# Antibody Fv design against Acinetobacter TusB

The target was sulfurtransferase complex subunit TusB from Acinetobacter.

Target sequence: MSTLFLIQSDFAATPHILNKLQSLYMQDDFIILMGEAVQFITDAFLQTLNKIYLLETDCDTLMNLDIKNIEIIQYQDFAKLCIQHTRCISLK

Starting Fv, numbered sequentially along each chain (H: heavy, L: light, target residues unprefixed): VH: QVQLVQSGAEVKKPGASVKVSCKASGYTSTLYAMNWVRQAPGQGLEWMGWIRLKIGRTNYAQKVQGRVTMTADTSTSTAYMDLRSLRSDDTAVYYCARLYLTTKGPGGQSISVWGQGTTVTVSS VL: DIVMTQTPLSLSVTPGQPASISCKSSQSLVFGQGRNLLYWYLQKPGQPPQLLIYEASNRASGVPDRFSGSGSGTDFTLKISRVEAEDVGIYYCMQVFQKSLTFGQGTKVEIK

Predicted structure:
């Protein structure tokens, strides 16, 4: 059973939240970065992961970067992920 | 592998509109924006804006805000740039471009892809 | 918008000699934890621009190692260790730090 983590922290809180995520994360858990947290996509821990999900509307500043371990999803895909996981944890 | 082919040259009078097309082939990702860049004769590059082809989200340069509309037809993988109320200082070569991308496969290539350019001449 | 300022605007170089082009941004281009979102392009005569350097210091595919980029924050440099005839053209820096992009004015490089 995998956990879905929703990272919804603001810019100032996100470094601390990523440290907390690292302590809770188990292999095959799902991560969605949202809002201002997207700016931390280059964090060292996040870059060790196979895949991180991002909402299309959060990606404007990433348009010209080459980040290999992301998957851009639409809101309906986000809703499906939330429904498919019995354990969803929001970190903010 | 990704190629951008633009529509042909245009001659317009002041006050008219022009619509330039940019057809993408070999497309491999919807992540990146299609950028529009123009270059007046003897001048440097001027960014005009970008569009996300799949969803139509746009961002325009302040200088052309209100006169430009960027659109896309996902069924034909074609982007369009429509510039209205043309002035003589809109005379330029107009490019569509993927300013940076990494190709898939072994030894992934870091490149840019530009259309061949569309000359728009505005004269009275 | 972030203003990108290139110097010099024109450069005449004896073949085989080095060339250096400066690009300064009106604000820092550092993204995340140390990525400098500064790109260099070359536009050869009669051609569209082509990518030379991405993220300040990384050569694009197929770019000879005589091209090198350096710098951080607001100050960036493109160097050509030995200028060749095929290097003639106009060099542009560009920032991708904001969602609205800006180019420098361009530096024309000629062989004398």
């Amino acid at each position: 059973m995998s956990t879905l983590f929703l990272i919804q922290s603001d810019f100032a809180a996100t470094p601390h939240i990523l440290n907390k995520l690292q302590s809770l994360y188990m292999q095959d858990d799902f991560i969605i970065l949202m809002g201002e947290a997207v700016q931390f996509i280059t964090d060292a821990f996040l870059q060790t992961l196979n895949k991180i999900y991002l909402l299309e509307t959060d990606c404007d500043t990433l348009m010209n970067l080459d980040i290999k371990n992301i998957e851009i999803i639409q809101y309906q895909d986000f809703a499906k992920l939330c429904i498919q996981h019995t354990r969803c944890i929001s970190l903010k | 592998q990704v190629q951008l082919v633009q529509s042909g040259a245009e001659v317009k009078k002041p006050g008219a509109s022009v619509k330039v097309s940019c057809k993408a082939s070999g497309y491999t990702s919807t992540l990146y924006a299609m950028n529009w860049v123009r270059q007046a004769p003897g001048q440097g590059l001027e960014w005009m804006g970008w569009i996300r082809l799949k969803i139509g989200r746009t961002n325009y340069a302040q200088k052309v805000q209100g006169r430009v509309t960027m659109t896309a037809d996902t069924s034909t993988s074609t982007a369009y740039m429509d510039l209205r109320s043309l002035r003589s200082d809109d005379t330029a070569v107009y490019y569509c471009a993927r300013l940076y991308l990494t190709t898939k496969g072994p030894g992934g290539q870091s490149i840019s892809v530009w259309g061949q350019g569309t000359t728009v001449t505005v004269s009275s | 918008d972030i203003v990108m300022t290139q110097t010099p605007l024109s450069l005449s170089v004896t073949p085989g000699q080095p060339a250096s082009i400066s690009c300064k941004s009106s604000q820092s281009l550092v993204f995340g934890q140390g990525r400098n979102l500064l790109y260099w392009y070359l536009q050869k005569p009669g051609q569209p621009p082509q990518l030379l350097i991405y993220e300040a210091s990384n050569r694009a595919s197929g770019v000879p190692d005589r091209f090198s980029g350096s710098g951080s924050g607001t100050d960036f440099t493109l160097k050509i260790s030995r200028v060749e005839a095929e290097d003639v053209g106009i060099y542009y820096c560009m920032q991708v730090f904001q969602k609205s992009l800006t180019f420098g004015q361009g530096t024309k490089v000629e062989i004398k």

All structures and effects on binding were computed, and none was tested by experiment.

## Round 1: H:Ala33Gln + H:Tyr100Lys

A small side chain in CDR-H1 was replaced with a longer amide, and an aromatic ring in CDR-H3 with a flexible cation. The starting Fv could not be placed reliably on the target, so neither original residue had assignable contacts.

The pair was predicted to impair binding, and the starting design remained the baseline. The variant's placement was also uncertain, which left no structural explanation.

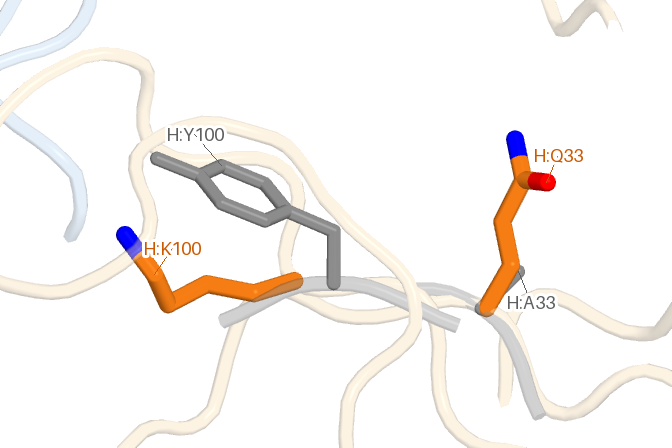
H:Ala33Gln + H:Tyr100Lys, with the old binder laid onto the new pose, old side chains in gray and new ones in orange; target residues, blue in close-ups, are too distant to appear. Each close-up shows one of several predicted models, with close polar atoms joined by dashes; the text goes by what most predictions agree on, which may be fewer bonds.

## Round 2: H:Tyr100Asn

H:Tyr100, whose partners were still unknown, was changed alone to the smaller, polar asparagine. Predicted binding weakened, and the tyrosine was kept.

Again no dependable complex emerged. Both variants lacking this ring had fared worse, suggesting that it was useful, although only this round isolated the position.

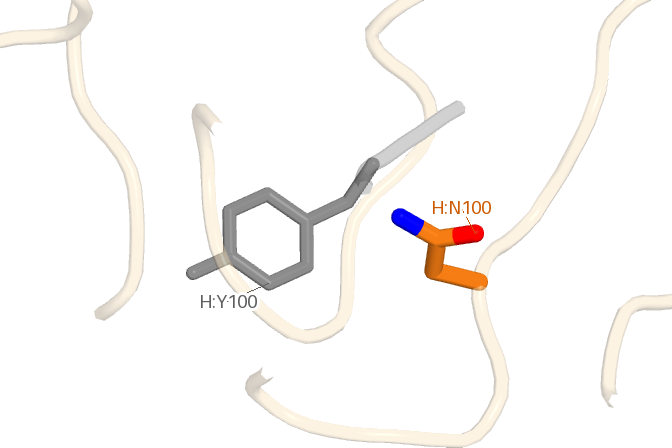
H:Tyr100Asn, with the old binder superimposed on the new pose and no target residue near enough to draw.

## Round 3: L:Gln33Tyr

In CDR-L1, a glutamine with no assignable contacts became tyrosine. This replacement was predicted to improve binding and entered the baseline.

The Fv now adopted a defined pose, in which L:Tyr33 lay against target Pro15, Phe40 and Asp43 and formed a hydrogen bond with Asp43. Tyrosine probably suited this mixed patch because its ring could cover the nonpolar proline and phenylalanine while its hydroxyl offered a donor to the carboxylate.

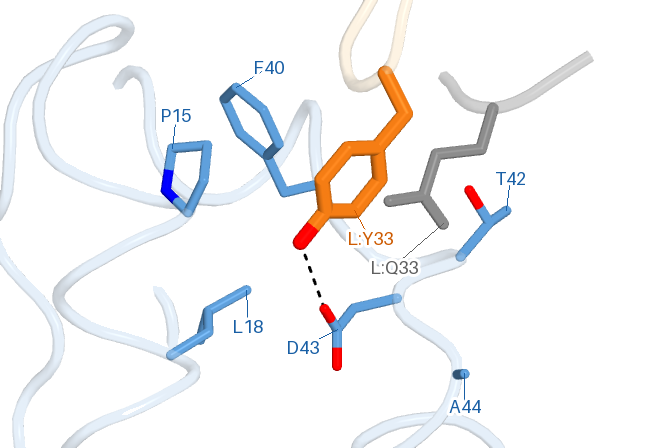
L:Gln33Tyr with target Pro15, Leu18, Phe40, Thr42 and Asp43.

## Round 4: H:Leu31Asn + L:Leu101Val

Two leucines were replaced. H:Leu31 in CDR-H1 had rested on target Ile70 and Ile72, whereas L:Leu101 in CDR-L3 had only grazed Asn64. Modelled binding improved, and both replacements were carried forward.

H:Asn31 formed a hydrogen bond with the backbone of Ile70, while L:Val101 remained marginal to Asn64. The pose shifted, allowing H:Arg52 to bond to the backbones of Met63 and Leu65 and H:Arg98 to form a salt bridge with Asp66, although H:Ala33 left Met63. The new polar interactions may have outweighed the lost packing, but the contributions of the two replacements could not be separated.

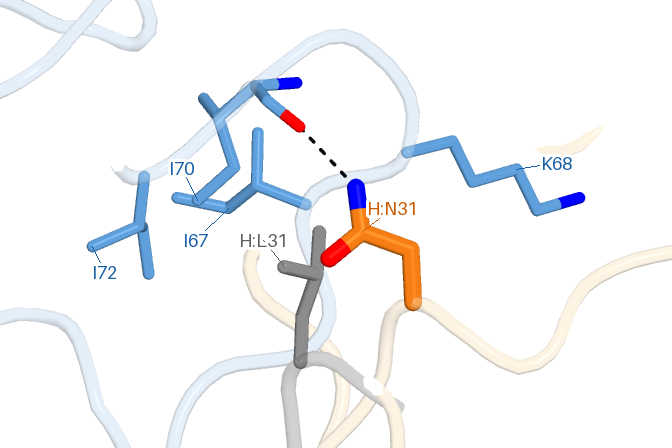
H:Leu31Asn beside target Ile67, Lys68, Ile70 and Ile72.

## Round 5: H:Tyr100Phe + L:Phe31Asn

This round removed the hydroxyl from H:Tyr100, which lay against target Asp66, and the ring from L:Phe31, which contacted Gln39 and Leu62. Together the changes were predicted to impair binding severely, and neither was retained.

In the shifted pose, H:Phe100 only skimmed Asn64, Leu65 and Asp66, and L:Asn31 scarcely reached Gln39 and Thr42. Some packing appeared elsewhere, but H:Arg52 lost both bonds to the target backbone and H:Leu101 lost Leu65. A small amide was probably a poor substitute for a ring beside Leu62, though the missing hydroxyl may also have mattered.

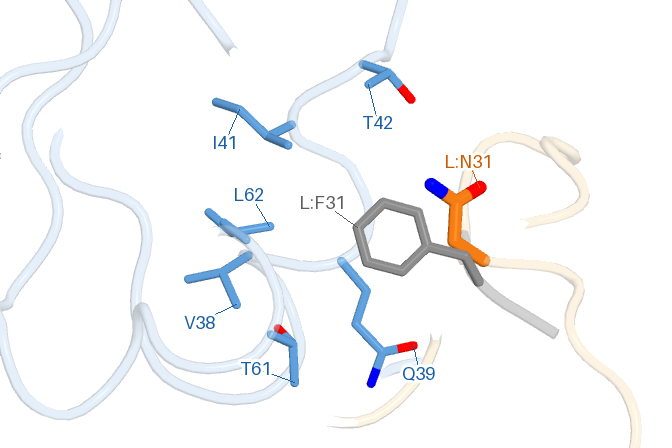
L:Phe31Asn among target Gln39, Thr42, Thr61, Leu62 and their neighbors.

## Round 6: H:Leu101Met + L:Tyr33Leu

H:Leu101, in contact with target Thr42, Leu65 and Ile67, became the more flexible methionine. L:Tyr33, which covered Pro15 and Phe40 and bonded to Asp43, became leucine. Predicted binding fell sharply, leaving the baseline unchanged.

The variant no longer had a reliable pose. Leucine has neither the flat ring nor the hydroxyl of the tyrosine that had first given a defined complex, so its introduction was a plausible cause. An effect of the methionine could not be excluded.

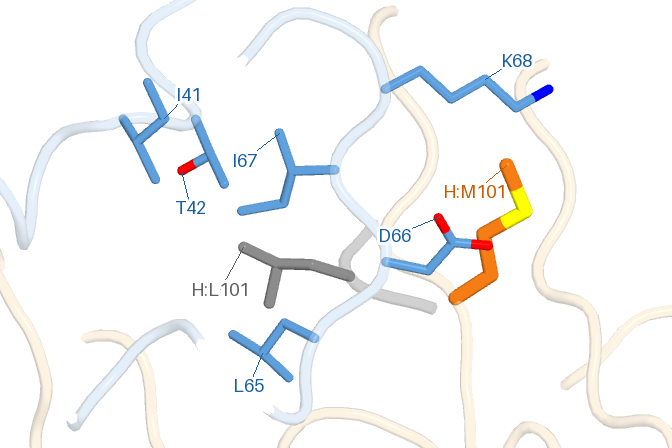
H:Leu101Met, with the variant laid onto the earlier pose near target Thr42, Leu65, Asp66 and Ile67.

## Round 7: H:Ile55Ser + H:Thr102Arg

H:Ile55 in CDR-H2 had made only glancing contact with target Glu56, Met63 and Ile72, as had H:Thr102 in CDR-H3 with Thr42. Their replacement with serine and arginine was predicted to improve binding greatly, and the variant became the baseline.

H:Ser55 formed a hydrogen bond with Glu56, and H:Arg102 made backbone hydrogen bonds with Asp66 and Lys68. As the pose shifted, H:Ala33 regained Met63 and H:Trp50 met Asp60. H:Arg52 gave up its bonds to the target backbone and took over the Glu56 salt bridge from H:Arg57.

A small hydroxyl probably suited Glu56 better than a loosely fitting hydrocarbon, and arginine may have complemented the acidic surface, although it showed no salt bridge of its own. Neither replacement was tested alone.

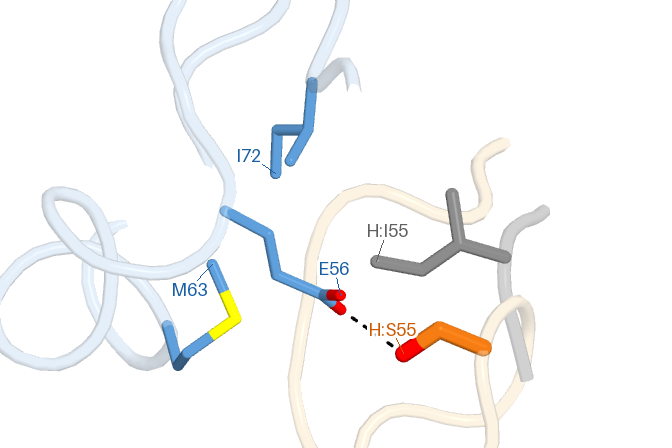
H:Ile55Ser with target Glu56, Met63 and Ile72.

## Round 8: L:Gly32Ile

L:Gly32, whose backbone was hydrogen bonded to that of target Gln39, received a bulky branched side chain. A large loss of binding was predicted, so glycine stayed.

L:Ile32 reached Phe11, Gln39 and Phe40, but the backbone bond was absent. Its neighbors also suffered: L:Phe31 lost Leu62, L:Tyr33 lost Pro15, and L:Arg35 lost Thr42. Glycine apparently allowed a close approach or loop shape that was worth more than the added hydrophobic contact.

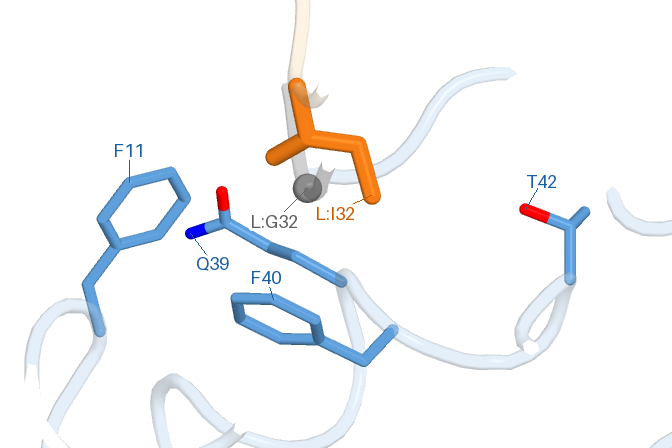
L:Gly32Ile against target Phe11, Gln39, Phe40 and Thr42.

## Round 9: L:Gly34Thr

Threonine replaced L:Gly34, which had no persistent contact with the target. The change was predicted to impair binding and was dropped.

Threonine found no partner either, yet the hydrogen bonds from L:Gly32 to Gln39 and L:Tyr33 to Asp43 disappeared, along with the contact between H:Tyr100 and Leu65. The effect was probably indirect, since glycine permits backbone angles that a branched residue disfavors, and CDR-L1 may have needed them.

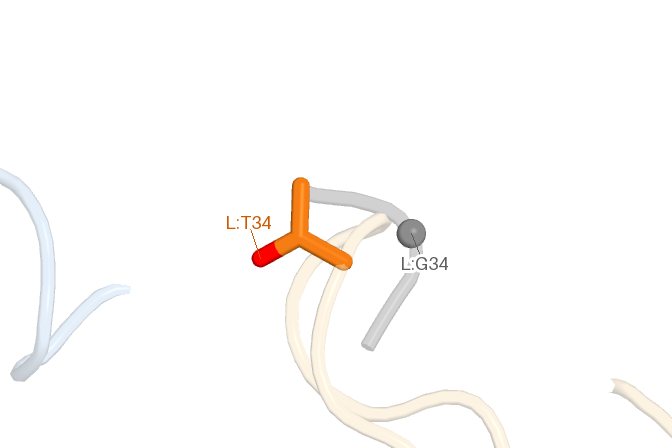
L:Gly34Thr, with no target residue within drawing distance.

## Round 10: H:Leu101Tyr

H:Leu101, which in the current pose lay against target Asp66, was enlarged to tyrosine. Computed binding declined, and leucine was retained.

The tyrosine touched the same aspartate and gained no further partner. The contacts did not explain the decline.

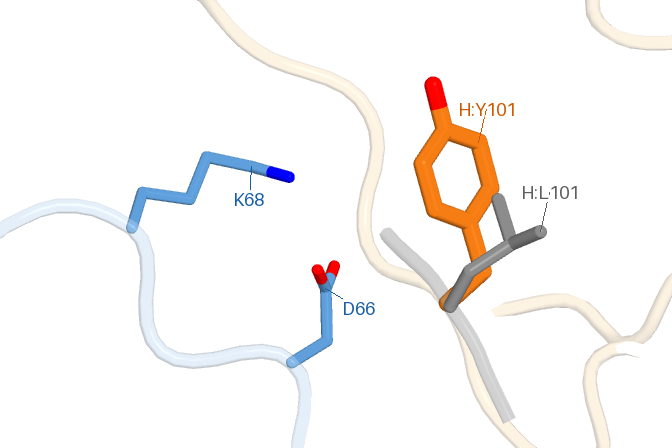
H:Leu101Tyr near target Asp66 and Lys68.

## Round 11: L:Phe31Leu + L:Val96Ala

Two hydrophobic side chains were made smaller. L:Phe31 had spanned target Gln39, Thr61, Leu62 and Leu65, and L:Val96 in CDR-L3 had rested on Asn64. The prediction was for much weaker binding, and the baseline stood.

L:Leu31 kept only Gln39, while L:Ala96 hardly reached Thr61 and Asn64. The heavy chain also lost contacts with Met63, Asp66 and Lys68. Both new residues were still nonpolar, suggesting that size and shape mattered at one or both positions.

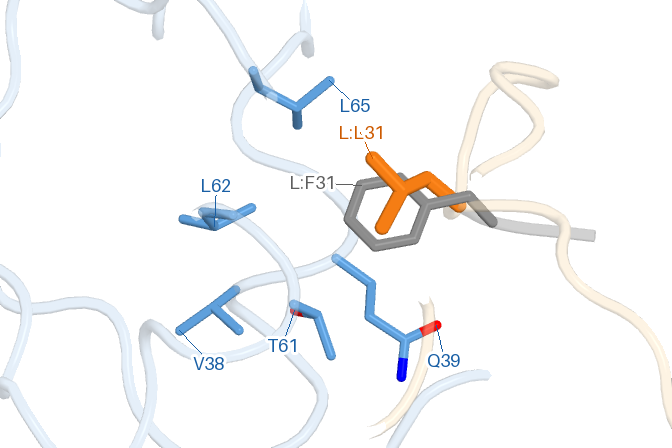
L:Phe31Leu with target Val38, Gln39, Thr61, Leu62 and Leu65.

## Round 12: H:Ala33Val + L:Arg35Val

Valine replaced both H:Ala33, which packed against target Met63 and shared a backbone hydrogen bond with it, and L:Arg35, which leaned on Thr42. The combination was predicted to impair binding markedly and was discarded.

H:Val33 still touched Met63 but lacked the hydrogen bond, and L:Val35 made no lasting contact. The H:Arg98 salt bridge and both H:Arg102 backbone bonds were also lost. Valine may have been too bulky for the first site, too short for the second, or both.

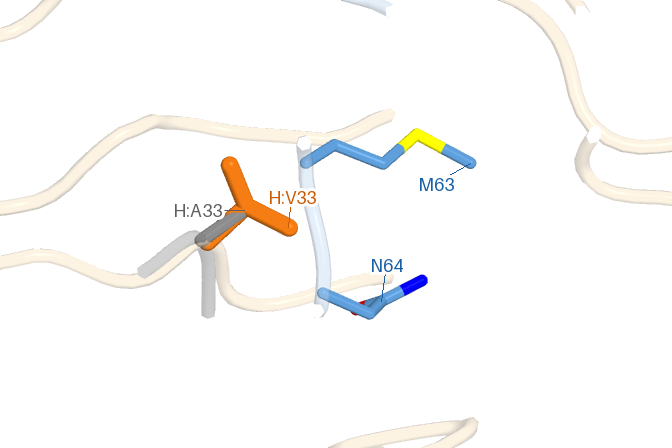
H:Ala33Val beside target Met63 and Asn64.

## Round 13: H:Ser29Tyr + L:Gly34Thr

A tyrosine in CDR-H1 was combined with the threonine from round 9, at two positions that had no stable target contact. Predicted binding deteriorated greatly, and neither replacement was adopted.

Neither new residue engaged the target. L:Phe31 gained Ile41, but the same two CDR-L1 hydrogen bonds broke as in round 9, now together with the salt bridge from H:Arg98 to Asp66. The repetition supported a structural role for L:Gly34, and the larger penalty suggested an added cost from the tyrosine.

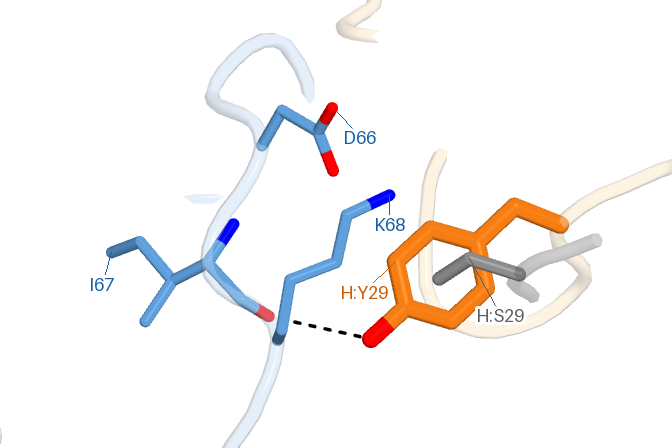
H:Ser29Tyr with target Asp66, Ile67 and Lys68.

## Round 14: L:Val30Trp

L:Val30, which just brushed target Phe11, was exchanged for tryptophan. This was predicted to impair binding strongly, so valine remained.

The indole found no steady partner. L:Phe31 and L:Tyr33 picked up Thr42, but L:Gly32 lost its bond to Gln39, H:Arg98 its salt bridge, and H:Tyr100 its contact with Leu65. Accommodating a large ring at the rim probably disturbed the seating of both chains.

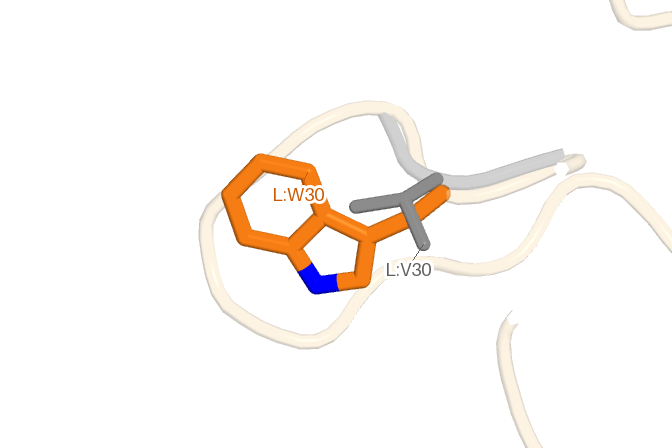
L:Val30Trp, with the old binder overlaid on the new pose and no target residue close enough to show.

## Round 15: H:Asn35Tyr

Tyrosine was introduced at H:Asn35, a hydrogen bond partner of target Asn64. Binding was expected to be far weaker, and the baseline was kept.

H:Tyr35 preserved a hydrogen bond to Asn64 and added packing there, while H:Arg52 gained bonds to Asp60 and the Cys59 backbone. However, H:Arg52 left Ile72, H:Tyr100 left Leu65, and the H:Arg98 salt bridge to Asp66 broke. The larger residue may have made its local gains by displacing more valuable interactions.

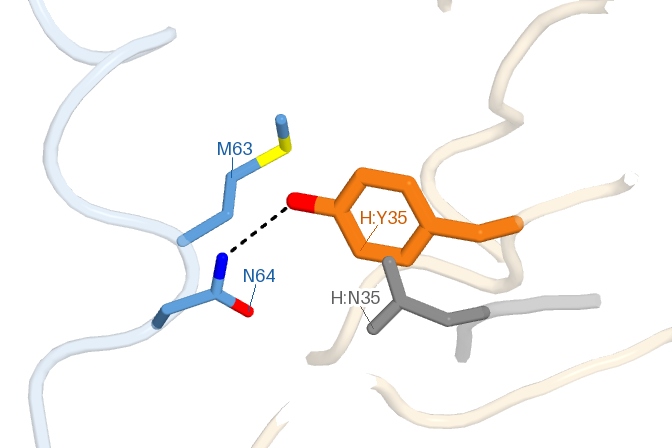
H:Asn35Tyr next to target Met63 and Asn64.

## Round 16: L:Arg35Leu

L:Arg35, which lay against target Thr42, was changed alone to leucine. The replacement impaired predicted binding and was not carried forward.

Like valine in round 12, leucine failed to maintain contact with the target. Arginine's reach was the likely advantage, perhaps helped by its positive charge near an acidic target.

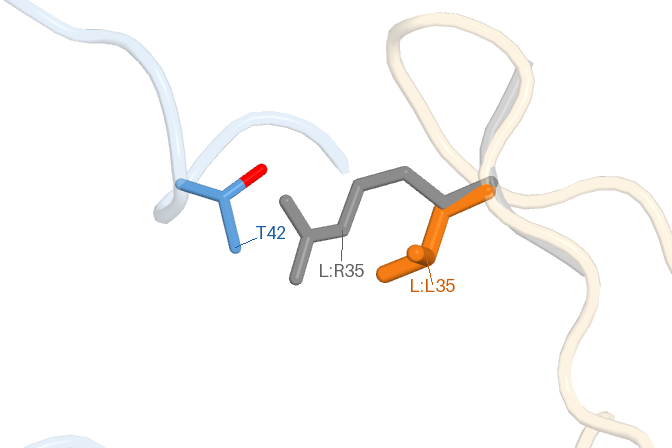
L:Arg35Leu with target Thr42.

## Round 17: H:Ser55Asp + L:Phe31Leu

H:Ser55, hydrogen bonded to target Glu56, became aspartate. L:Phe31, which covered Gln39, Thr61, Leu62 and Leu65, again became leucine. A steep drop in binding was predicted, and both replacements were rejected.

H:Asp55 placed a negative charge close to Glu56, and L:Leu31 once more retained only Gln39. H:Arg57 lost its packing on Glu56, while H:Lys104 gained contact with Lys68. Charge repulsion and reduced packing were both plausible causes, in unknown proportions.

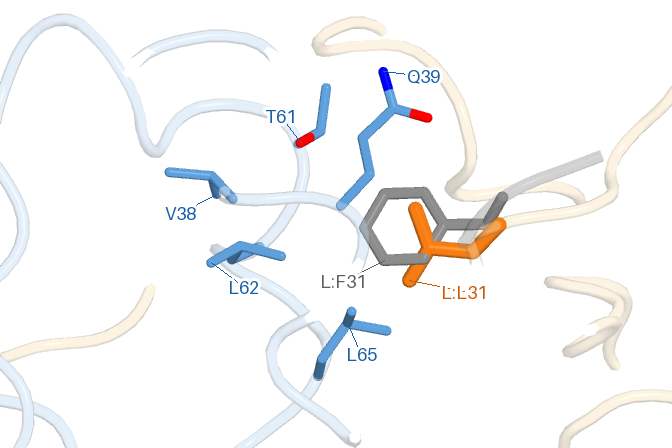
L:Phe31Leu amid target Val38, Gln39, Thr61, Leu62 and Leu65.

## Final design: H:Leu31Asn + H:Ile55Ser + H:Thr102Arg + L:Gln33Tyr + L:Leu101Val

The best design was the baseline established in round 7. It had a confidently modelled interface and was predicted to bind far better than the starting Fv.

Final sequence: VH: QVQLVQSGAEVKKPGASVKVSCKASGYTSTNYAMNWVRQAPGQGLEWMGWIRLKSGRTNYAQKVQGRVTMTADTSTSTAYMDLRSLRSDDTAVYYCARLYLRTKGPGGQSISVWGQGTTVTVSS VL: DIVMTQTPLSLSVTPGQPASISCKSSQSLVFGYGRNLLYWYLQKPGQPPQLLIYEASNRASGVPDRFSGSGSGTDFTLKISRVEAEDVGIYYCMQVFQKSVTFGQGTKVEIK

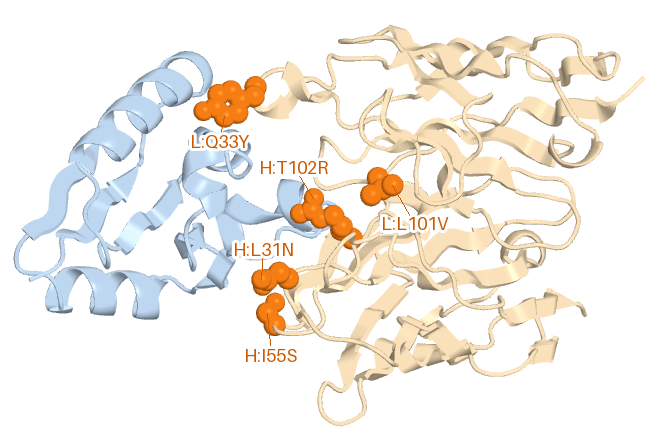
The final complex, with the target in pale blue, the binder in pale orange and side chains that differ from the start as orange spheres.

## What the predictions favored against TusB

In CDR-L1, the predictions favored aromatic residues interspersed with glycines. L:Tyr33, the only replacement to improve predicted binding in isolation, matched target Pro15, Phe40 and Asp43, while L:Phe31 stretched from Gln39 to Leu62 and Leu65. Glycine was preferred at L:32 and L:34, apparently to preserve the loop's fit, and the long L:Arg35 reached Thr42.

On the heavy chain, they favored cations and hydrogen bond donors facing the target's acids: H:Arg52 and H:Ser55 at Glu56, H:Arg57 at Asp60, and H:Arg98 at Asp66. H:Tyr100 and H:Leu101 packed around Asp66, supported by the backbone bonds of H:Arg102. Compact H:Ala33 and H:Asn35 fitted against Met63 and Asn64, flanked by H:Trp50 and L:Val96. Several of these preferences rested on modelled contacts or paired replacements alone.

The predictions argued against shrinking the CDR-L1 aromatics, putting branched residues in place of that loop's glycines, shortening L:Arg35, or setting an acid beside Glu56. Large rings at L:30, H:35 and H:101 were also disfavored. Added local packing did not rescue variants that lost the Gln39 backbone bond or the Asp66 salt bridge.